# Mutations in a minibinder directed at a Flavobacteriaceae lipoprotein-sorting protein

Target, an outer membrane lipoprotein-sorting protein from Flavobacteriaceae (possibly a single domain): MKRLLLLIILTSYLTSFAQNEKNDLLKEVLNKLEIDKADCFDQLITHHDFGKETLFVIPTINEEGDGYAILNNNIILINNQNHEIIGKFQKNNDLYTDAVRLDKIEIDSSLFRISNSKSAFKLIFSYSNNNKPNPYYSVSMSLFINEKESLLRILKEYDIETIYGETDTNCQGEFEKHTKQFQIIENSSRQFPEIRVLDSIRNFRISQNCKMELVQTKITTDTLRFQVKEYKYAM

Starting binder, 76 residues: MTLNEELQEQVAEVRRQFENGEATFDQLVDSLISIIAKIKDENIKIKAAQALRFVEQTGTDEAIEALLQLLEEKLA

Modelled complex:
Amino acid sequence: MKRLLLLIILTSYLTSFAQNEKNDLLKEVLNKLEIDKADCFDQLITHHDFGKETLFVIPTINEEGDGYAILNNNIILINNQNHEIIGKFQKNNDLYTDAVRLDKIEIDSSLFRISNSKSAFKLIFSYSNNNKPNPYYSVSMSLFINEKESLLRILKEYDIETIYGETDTNCQGEFEKHTKQFQIIENSSRQFPEIRVLDSIRNFRISQNCKMELVQTKITTDTLRFQVKEYKYAM
Amino acid sequence: MTLNEELQEQVAEVRRQFENGEATFDQLVDSLISIIAKIKDENIKIKAAQALRFVEQTGTDEAIEALLQLLEEKLA
């Protein structure tokens, strides 16, 4: 665990240097979109270089108040060779951060395979709080496909990991952890096949000795079906 | 009027729009996002945010009803 954590810290440091090298490309993107740098929510801006193209996620401030922000989302795919925009998704009022804080937006280096001919970009959103009696942590996933000059969101912030529970000041509490795995159910030539989800549910208890123990493991299944423009729960 | 009372009124308005069919699904979700973002109680916000994600993923009236009931109970 500590060796893996140290590796993660080192990788984050190296990606900071890589982000500085992409700063000029970001400025070009903002200029093309006519987005003022002052309107950007800098701590959540991210990018990933897929080789021939780079994907940017650029949140901008719609509303900001005491302890919260409501953000517009701008997701831009750039051709690395000619710097042209080859895919774009823009939606006002799309993200928010508050006491349950949006800590990070990541672009997964691997694509989510939908079918033999179609793969989606994976955006990962991490949330947490600092509330000891009611701790909360989640990781959610959004999926985007590139069609023509558009990026289409086909799954919006589906929770792939969550940890939540209640604890008191005497090292007593209960937690529930969900971890999800996906299977594509390919049905011949369907453009957007069903996605079966295996949800591994673990329940923990903290005893008076402040030891966390696994009390129960349960596996459930869900199905995501494509409805009109996006995947939704079928069940 | 307090913030909590203001949020209660906003929830009541969303409830009315939902029951009368006066808003689209996207309009209801946008209104609920605005309400949830302004909740200061972290426990209520966490549960409401989870319920909203379920609304967005299912697109069902039952999910909207459950979120409205949660907000009506917790903000009272």

The target site combines aromatic strand residues (Tyr68, Tyr96, Tyr136, Tyr158, Tyr233) with loops carrying charged and polar side chains (Asp98, Asn131, Asn134, Lys156). The binder meets it mainly through helices 2 and 3. All structures and binding effects described here are computed rather than measured. Each candidate is compared with the reference, the best design up to that point.

## 1. Phe25Trp and Asn43Phe

Phe25Trp and Asn43Phe, placed together in the starting design, leave predicted binding about where it was. In helix 2, Phe25 only grazes target Lys232, while Asn43 in helix 3 hydrogen-bonds to target Asn134. The candidate cannot be positioned reliably, so the new rings' contacts are unknown. Neither mutation is kept.

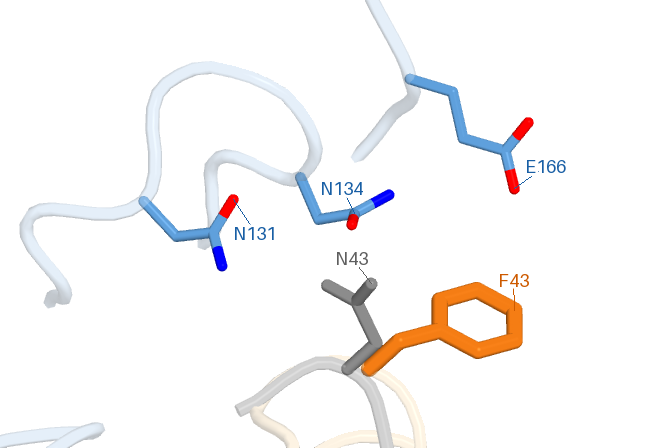
Asn43Phe near target Asn131, Asn134 and Glu166, with the old side chain gray, the new one orange and target residues blue. These views use one predicted model apiece and draw its polar contacts as dashes; a bond that most other predictions lack is treated as absent in the text.

## 2. Glu42Val

Predicted binding after Glu42Val is on par with the reference. Glu42, in helix 3, lies against target Ala99 and hydrogen-bonds to Asn131. The shorter, nonpolar valine retains only packing with Asn131, suggesting that the hydrogen bond contributes little on balance. The reference stands.

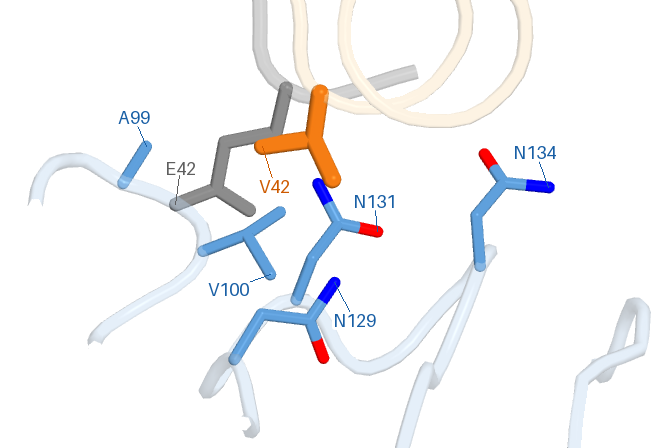
Glu42Val with target Ala99, Val100, Asn129, Asn131 and Asn134.

## 3. Lys45Phe

Against the target, the Lys45Phe candidate performs worse than the reference in prediction. Lys45, in helix 3, forms a salt bridge with target Asp98 and rests against Val100. Phenylalanine cannot pair with a carboxylate, which may explain the decline, although the candidate's placement is uncertain. Lysine stays.

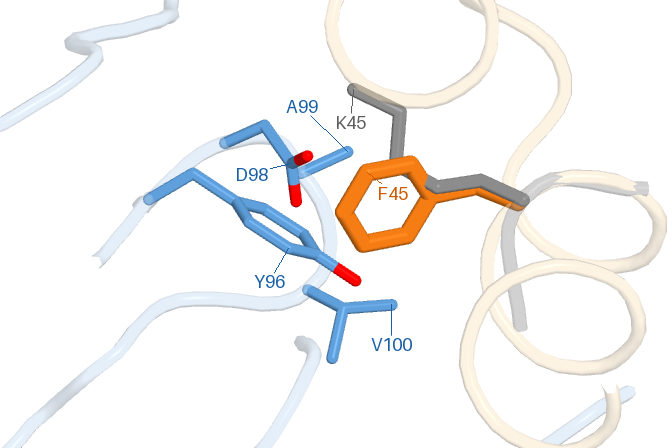
Lys45Phe, laid onto the earlier design's pose, with target Tyr96, Asp98, Ala99 and Val100.

## 4. Lys40Arg

Relative to the reference, Lys40Arg is predicted to bind about the same. Lys40, in the loop before helix 3, only brushes target Asp66. Arginine preserves the charge but finds no stable partner, and binder Phe54 loses contact with target Tyr233. The mutation is not adopted.

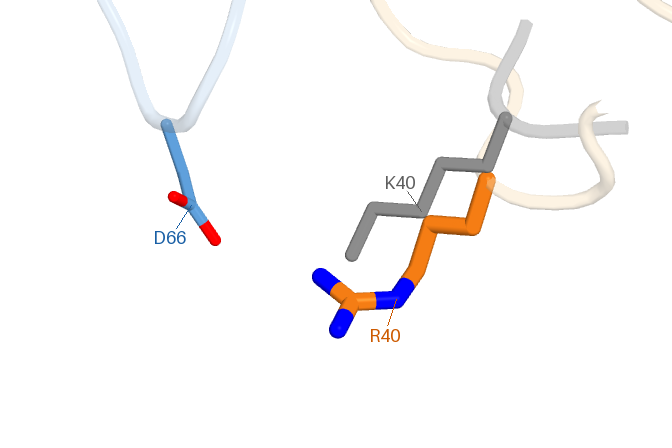
Lys40Arg beside target Asp66.

## 5. Asn43Ser and Arg53Phe

The next candidate combines Asn43Ser and Arg53Phe, and is predicted to bind more weakly than the reference. Arg53, in helix 3, forms a salt bridge with target Asp159, hydrogen-bonds to Tyr136 and lies against Tyr127. Phenylalanine can supply neither polar interaction, and serine may be too short to reach target Asn134. No dependable pose emerges, and this pair alone cannot separate the effects. It is discarded.

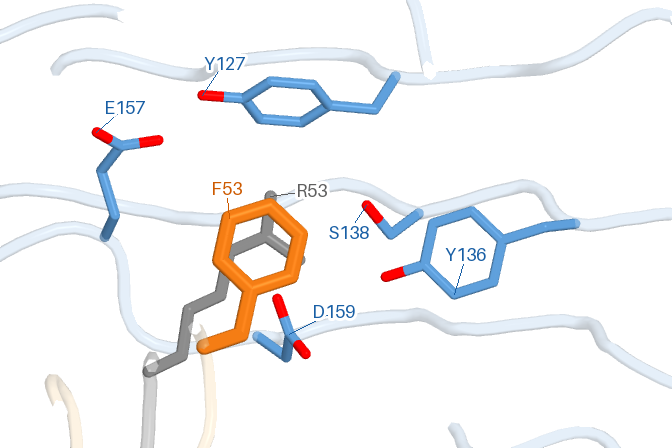
Arg53Phe among target Tyr127, Tyr136, Ser138, Glu157 and Asp159.

## 6. Asn43Ser

Asn43Ser alone shifts predicted binding favorably. Serine gives up the hydrogen bond to target Asn134 and makes no persistent contact in its place, so the contacts do not explain the gain. The result does point to Arg53Phe as the likely liability in candidate 5. This design becomes the reference.

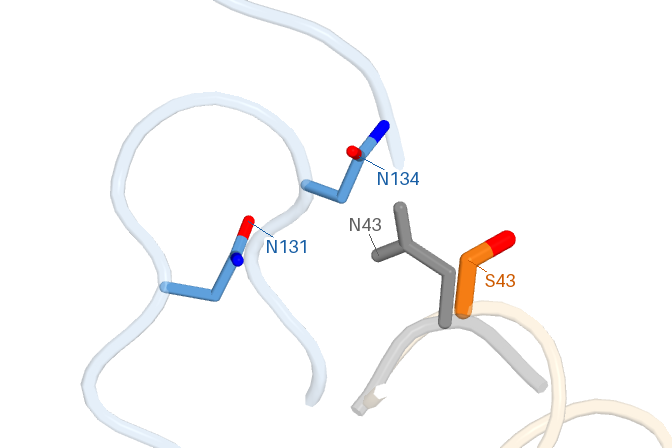
Asn43Ser with target Asn131 and Asn134.

## 7. Glu42Met

Predicted binding after Glu42Met is far better than that of the reference. Methionine loses the hydrogen bond to target Asn131 but keeps the packing with Ala99 and Asn131, extending it to Val100, Asn129 and Asn134. Binder Ala37 also moves from target Ile70 to Tyr68.

Valine removed the same charge without benefit, so the gain probably comes from a long, flexible, nonpolar side chain fitting between these target loops. Met42 is carried forward.

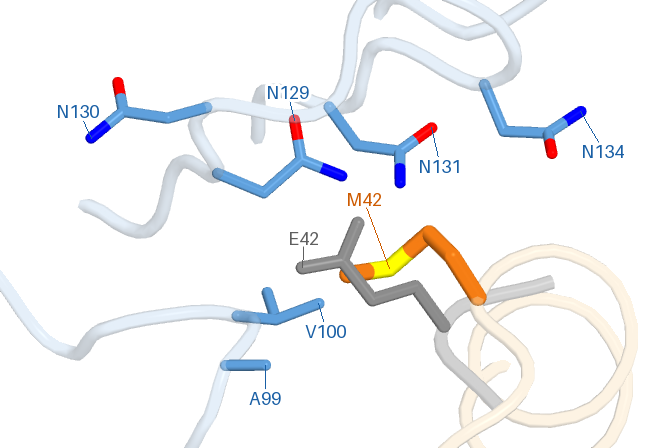
Glu42Met with target Ala99, Val100, Asn129, Asn130, Asn131 and Asn134.

## 8. Lys38Phe and Lys45Met

The candidate carrying Lys38Phe and Lys45Met performs far worse than the reference in prediction. Lys38, in helix 2, lies against target Tyr68, and Lys45 pairs with target Asp98. Both charges disappear, and the complex has no reliable arrangement. Losing the salt bridge is a plausible cause, but Phe38 may also contribute. Both lysines are retained.

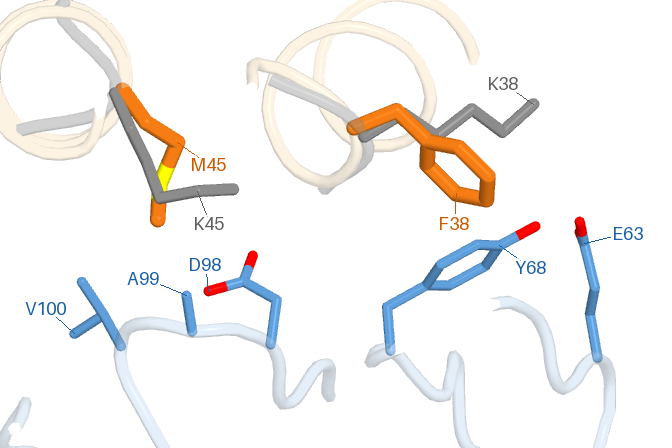
Lys45Met and Lys38Phe, laid onto the earlier design's pose, with target Glu63, Tyr68, Asp98, Ala99 and Val100.

## 9. Lys45Ala

Relative to the reference, Lys45Ala is expected to bind far worse. Alanine lacks the charge and reach to engage target Asp98, and the pose is again uncertain. Aromatic, flexible and small replacements have all accompanied declines, suggesting that the missing charge matters more than size. The reference is unchanged.

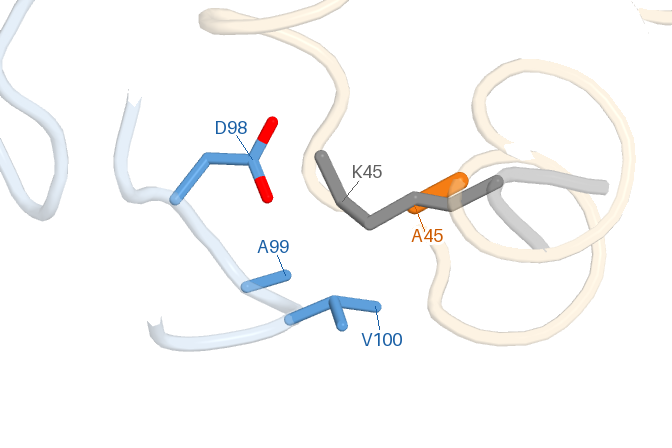
Lys45Ala with target Asp98, Ala99 and Val100.

## 10. Lys40Gly

With Lys40Gly, the binder is predicted to bind about as strongly as the reference. In this reference, Lys40 forms a salt bridge with target Asp66. Glycine removes it, and binder Ile46 loses contact with target Asn134. As with arginine, the effect is negligible, so this salt bridge appears dispensable. The mutation is set aside.

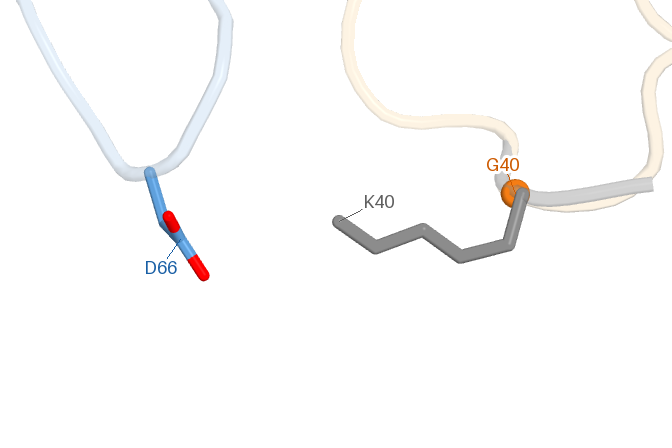
Lys40Gly beside target Asp66.

## 11. Lys38Tyr and Thr58Tyr

Lys38Tyr and Thr58Tyr together shift predicted binding unfavorably. Tyr38 trades packing with target Tyr68 for a hydrogen bond to Glu63, while Tyr58 in helix 3 meets target Tyr233, as threonine did. The binder also changes position. Its Ile33, Ala37 and Lys45 gain contacts with target Ile70, Tyr96 and Ala99, respectively, but Met42 leaves Ala99 and Val100, and the Lys40 salt bridge breaks.

Displacing Met42 may be the main cost, though neither tyrosine can be singled out. Both are dropped.

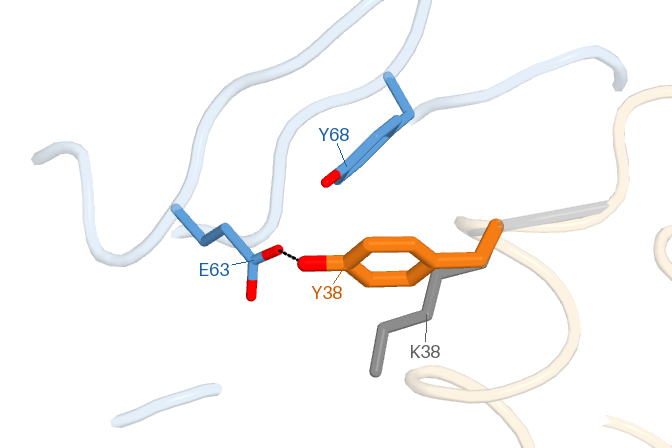
Lys38Tyr with target Glu63 and Tyr68, with the old binder laid onto the new pose.

## 12. Ala37Val and Thr58Ser

Predicted binding after Ala37Val and Thr58Ser is better than that of the reference. In helix 2, Ala37 touches only target Tyr68, whereas valine also reaches Ile70, Tyr96 and Asp98. Ser58 loosens the contact with target Tyr233. Binder Ile33 gains packing with target Ile70, and Lys45 with Ala99.

Fuller coverage of a largely hydrophobic strand surface is a reasonable explanation, but the mutations are not tested separately. Both enter the reference.

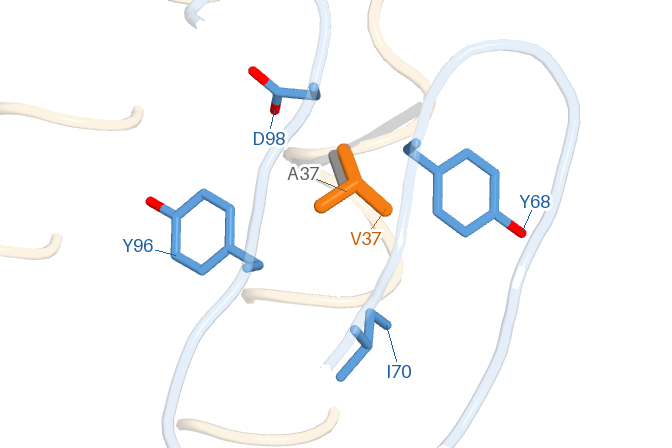
Ala37Val against target Tyr68, Ile70, Tyr96 and Asp98.

## 13. Glu6Lys and Gln57His

The Glu6Lys and Gln57His candidate performs on par with the reference in prediction. Position 6, in helix 1, has no lasting target contact with either charge. In helix 3, Gln57 lies against target Tyr158 and Tyr233, hydrogen-bonds to the Lys156 backbone and makes a backbone-to-backbone bond with Tyr233. Histidine preserves these and adds a bond to the Glu157 backbone, without evident benefit. Neither mutation is kept.

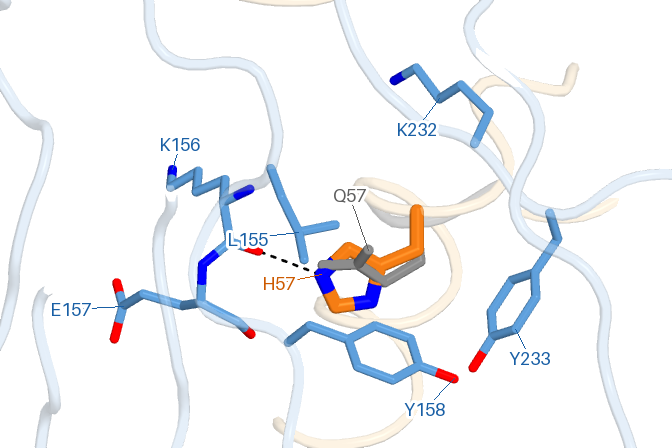
Gln57His with target Leu155, Lys156, Glu157, Tyr158, Lys232 and Tyr233.

## 14. Ser43Tyr and Gln57Asp

Relative to the reference, Ser43Tyr with Gln57Asp is expected to bind about the same. Tyr43 settles against target Asn134, which serine only grazes, while binder Met42 loses that contact. Asp57 gives up the bond to the target's Lys156 backbone but keeps the tyrosine packing and the backbone bond with Tyr233. These changes may be minor or may cancel. The reference stands.

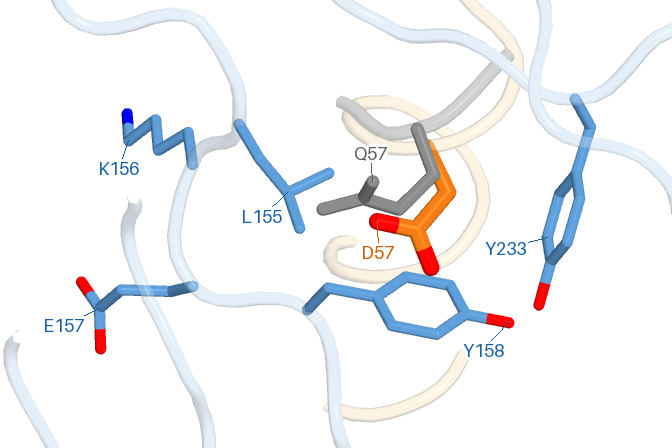
Gln57Asp with target Leu155, Lys156, Glu157, Tyr158 and Tyr233.

## 15. Gln57His

With Gln57His alone, the binder is predicted to bind about as strongly as the reference. Histidine reproduces the glutamine contacts, this time without the bond to target Glu157. The position may be tolerant because its backbone bond with target Tyr233 needs no particular side chain. Glutamine stays.

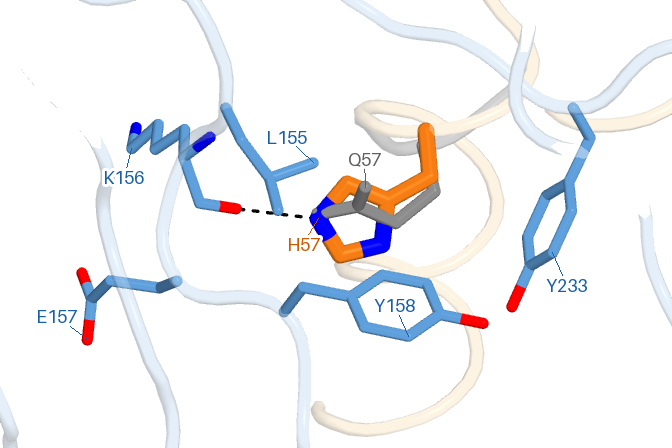
Gln57His with target Leu155, Lys156, Glu157, Tyr158 and Tyr233.

## 16. Ser43Trp

Ser43Trp leaves predicted binding essentially unchanged. The indole spreads over target Asn134, Tyr164, Gly165 and Glu166, well beyond the reach of serine. As in the other candidates with a ring here, added bulk brings no net gain, for reasons the contacts do not reveal. Serine is retained.

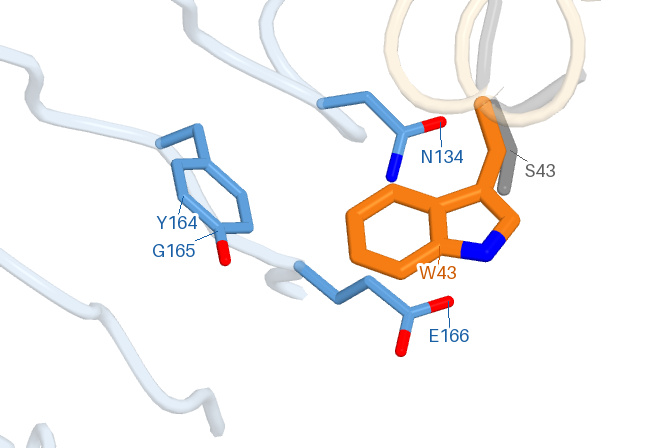
Ser43Trp with target Asn134, Tyr164, Gly165 and Glu166.

## Final design and target preferences

The best design is candidate 12, carrying Ala37Val, Glu42Met, Asn43Ser and Thr58Ser. Its interface is modelled with confidence, and its predicted binding is far better than that of the starting design.

Final binder: MTLNEELQEQVAEVRRQFENGEATFDQLVDSLISIIVKIKDMSIKIKAAQALRFVEQSGTDEAIEALLQLLEEKLA

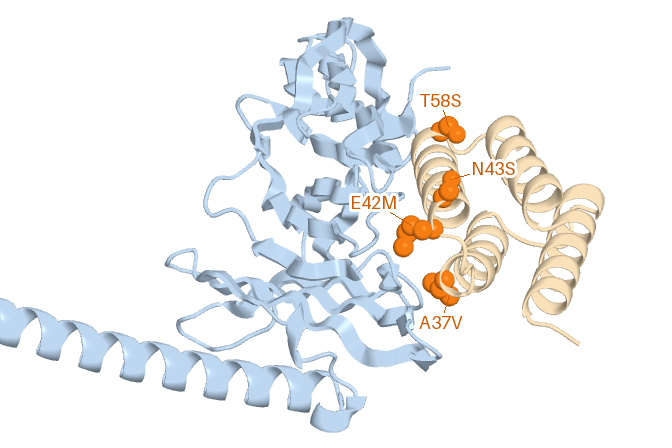
The final complex, with the target pale blue, the binder pale orange and side chains that differ from the start as orange spheres.

The predictions favor nonpolar packing combined with specific charge pairs. Binder position 42 benefits from the reach of methionine into the loops around target Val100 and Asn131. Ile33 and Val37 cover the strand surface at target Ile70 and Tyr96, although valine's benefit is seen only alongside Ser58. Position 45 appears to need a positive charge facing target Asp98, and position 53 favors arginine, which finally bonds with target Tyr127, Glu157 and Asp159.

Further along helix 3, binder Phe54 and Gln57 rest on target Tyr233, and Glu56 pairs with Lys156, but only position 57 is varied. It tolerates other polar residues, and position 40 is also permissive. At position 43, serine is favored over asparagine, and aromatic bulk adds nothing.

The predictions argue against nonpolar replacements for Lys45 or Arg53. Rings at position 38, or tyrosine at 58, also warrant caution, though they appear only in paired mutations.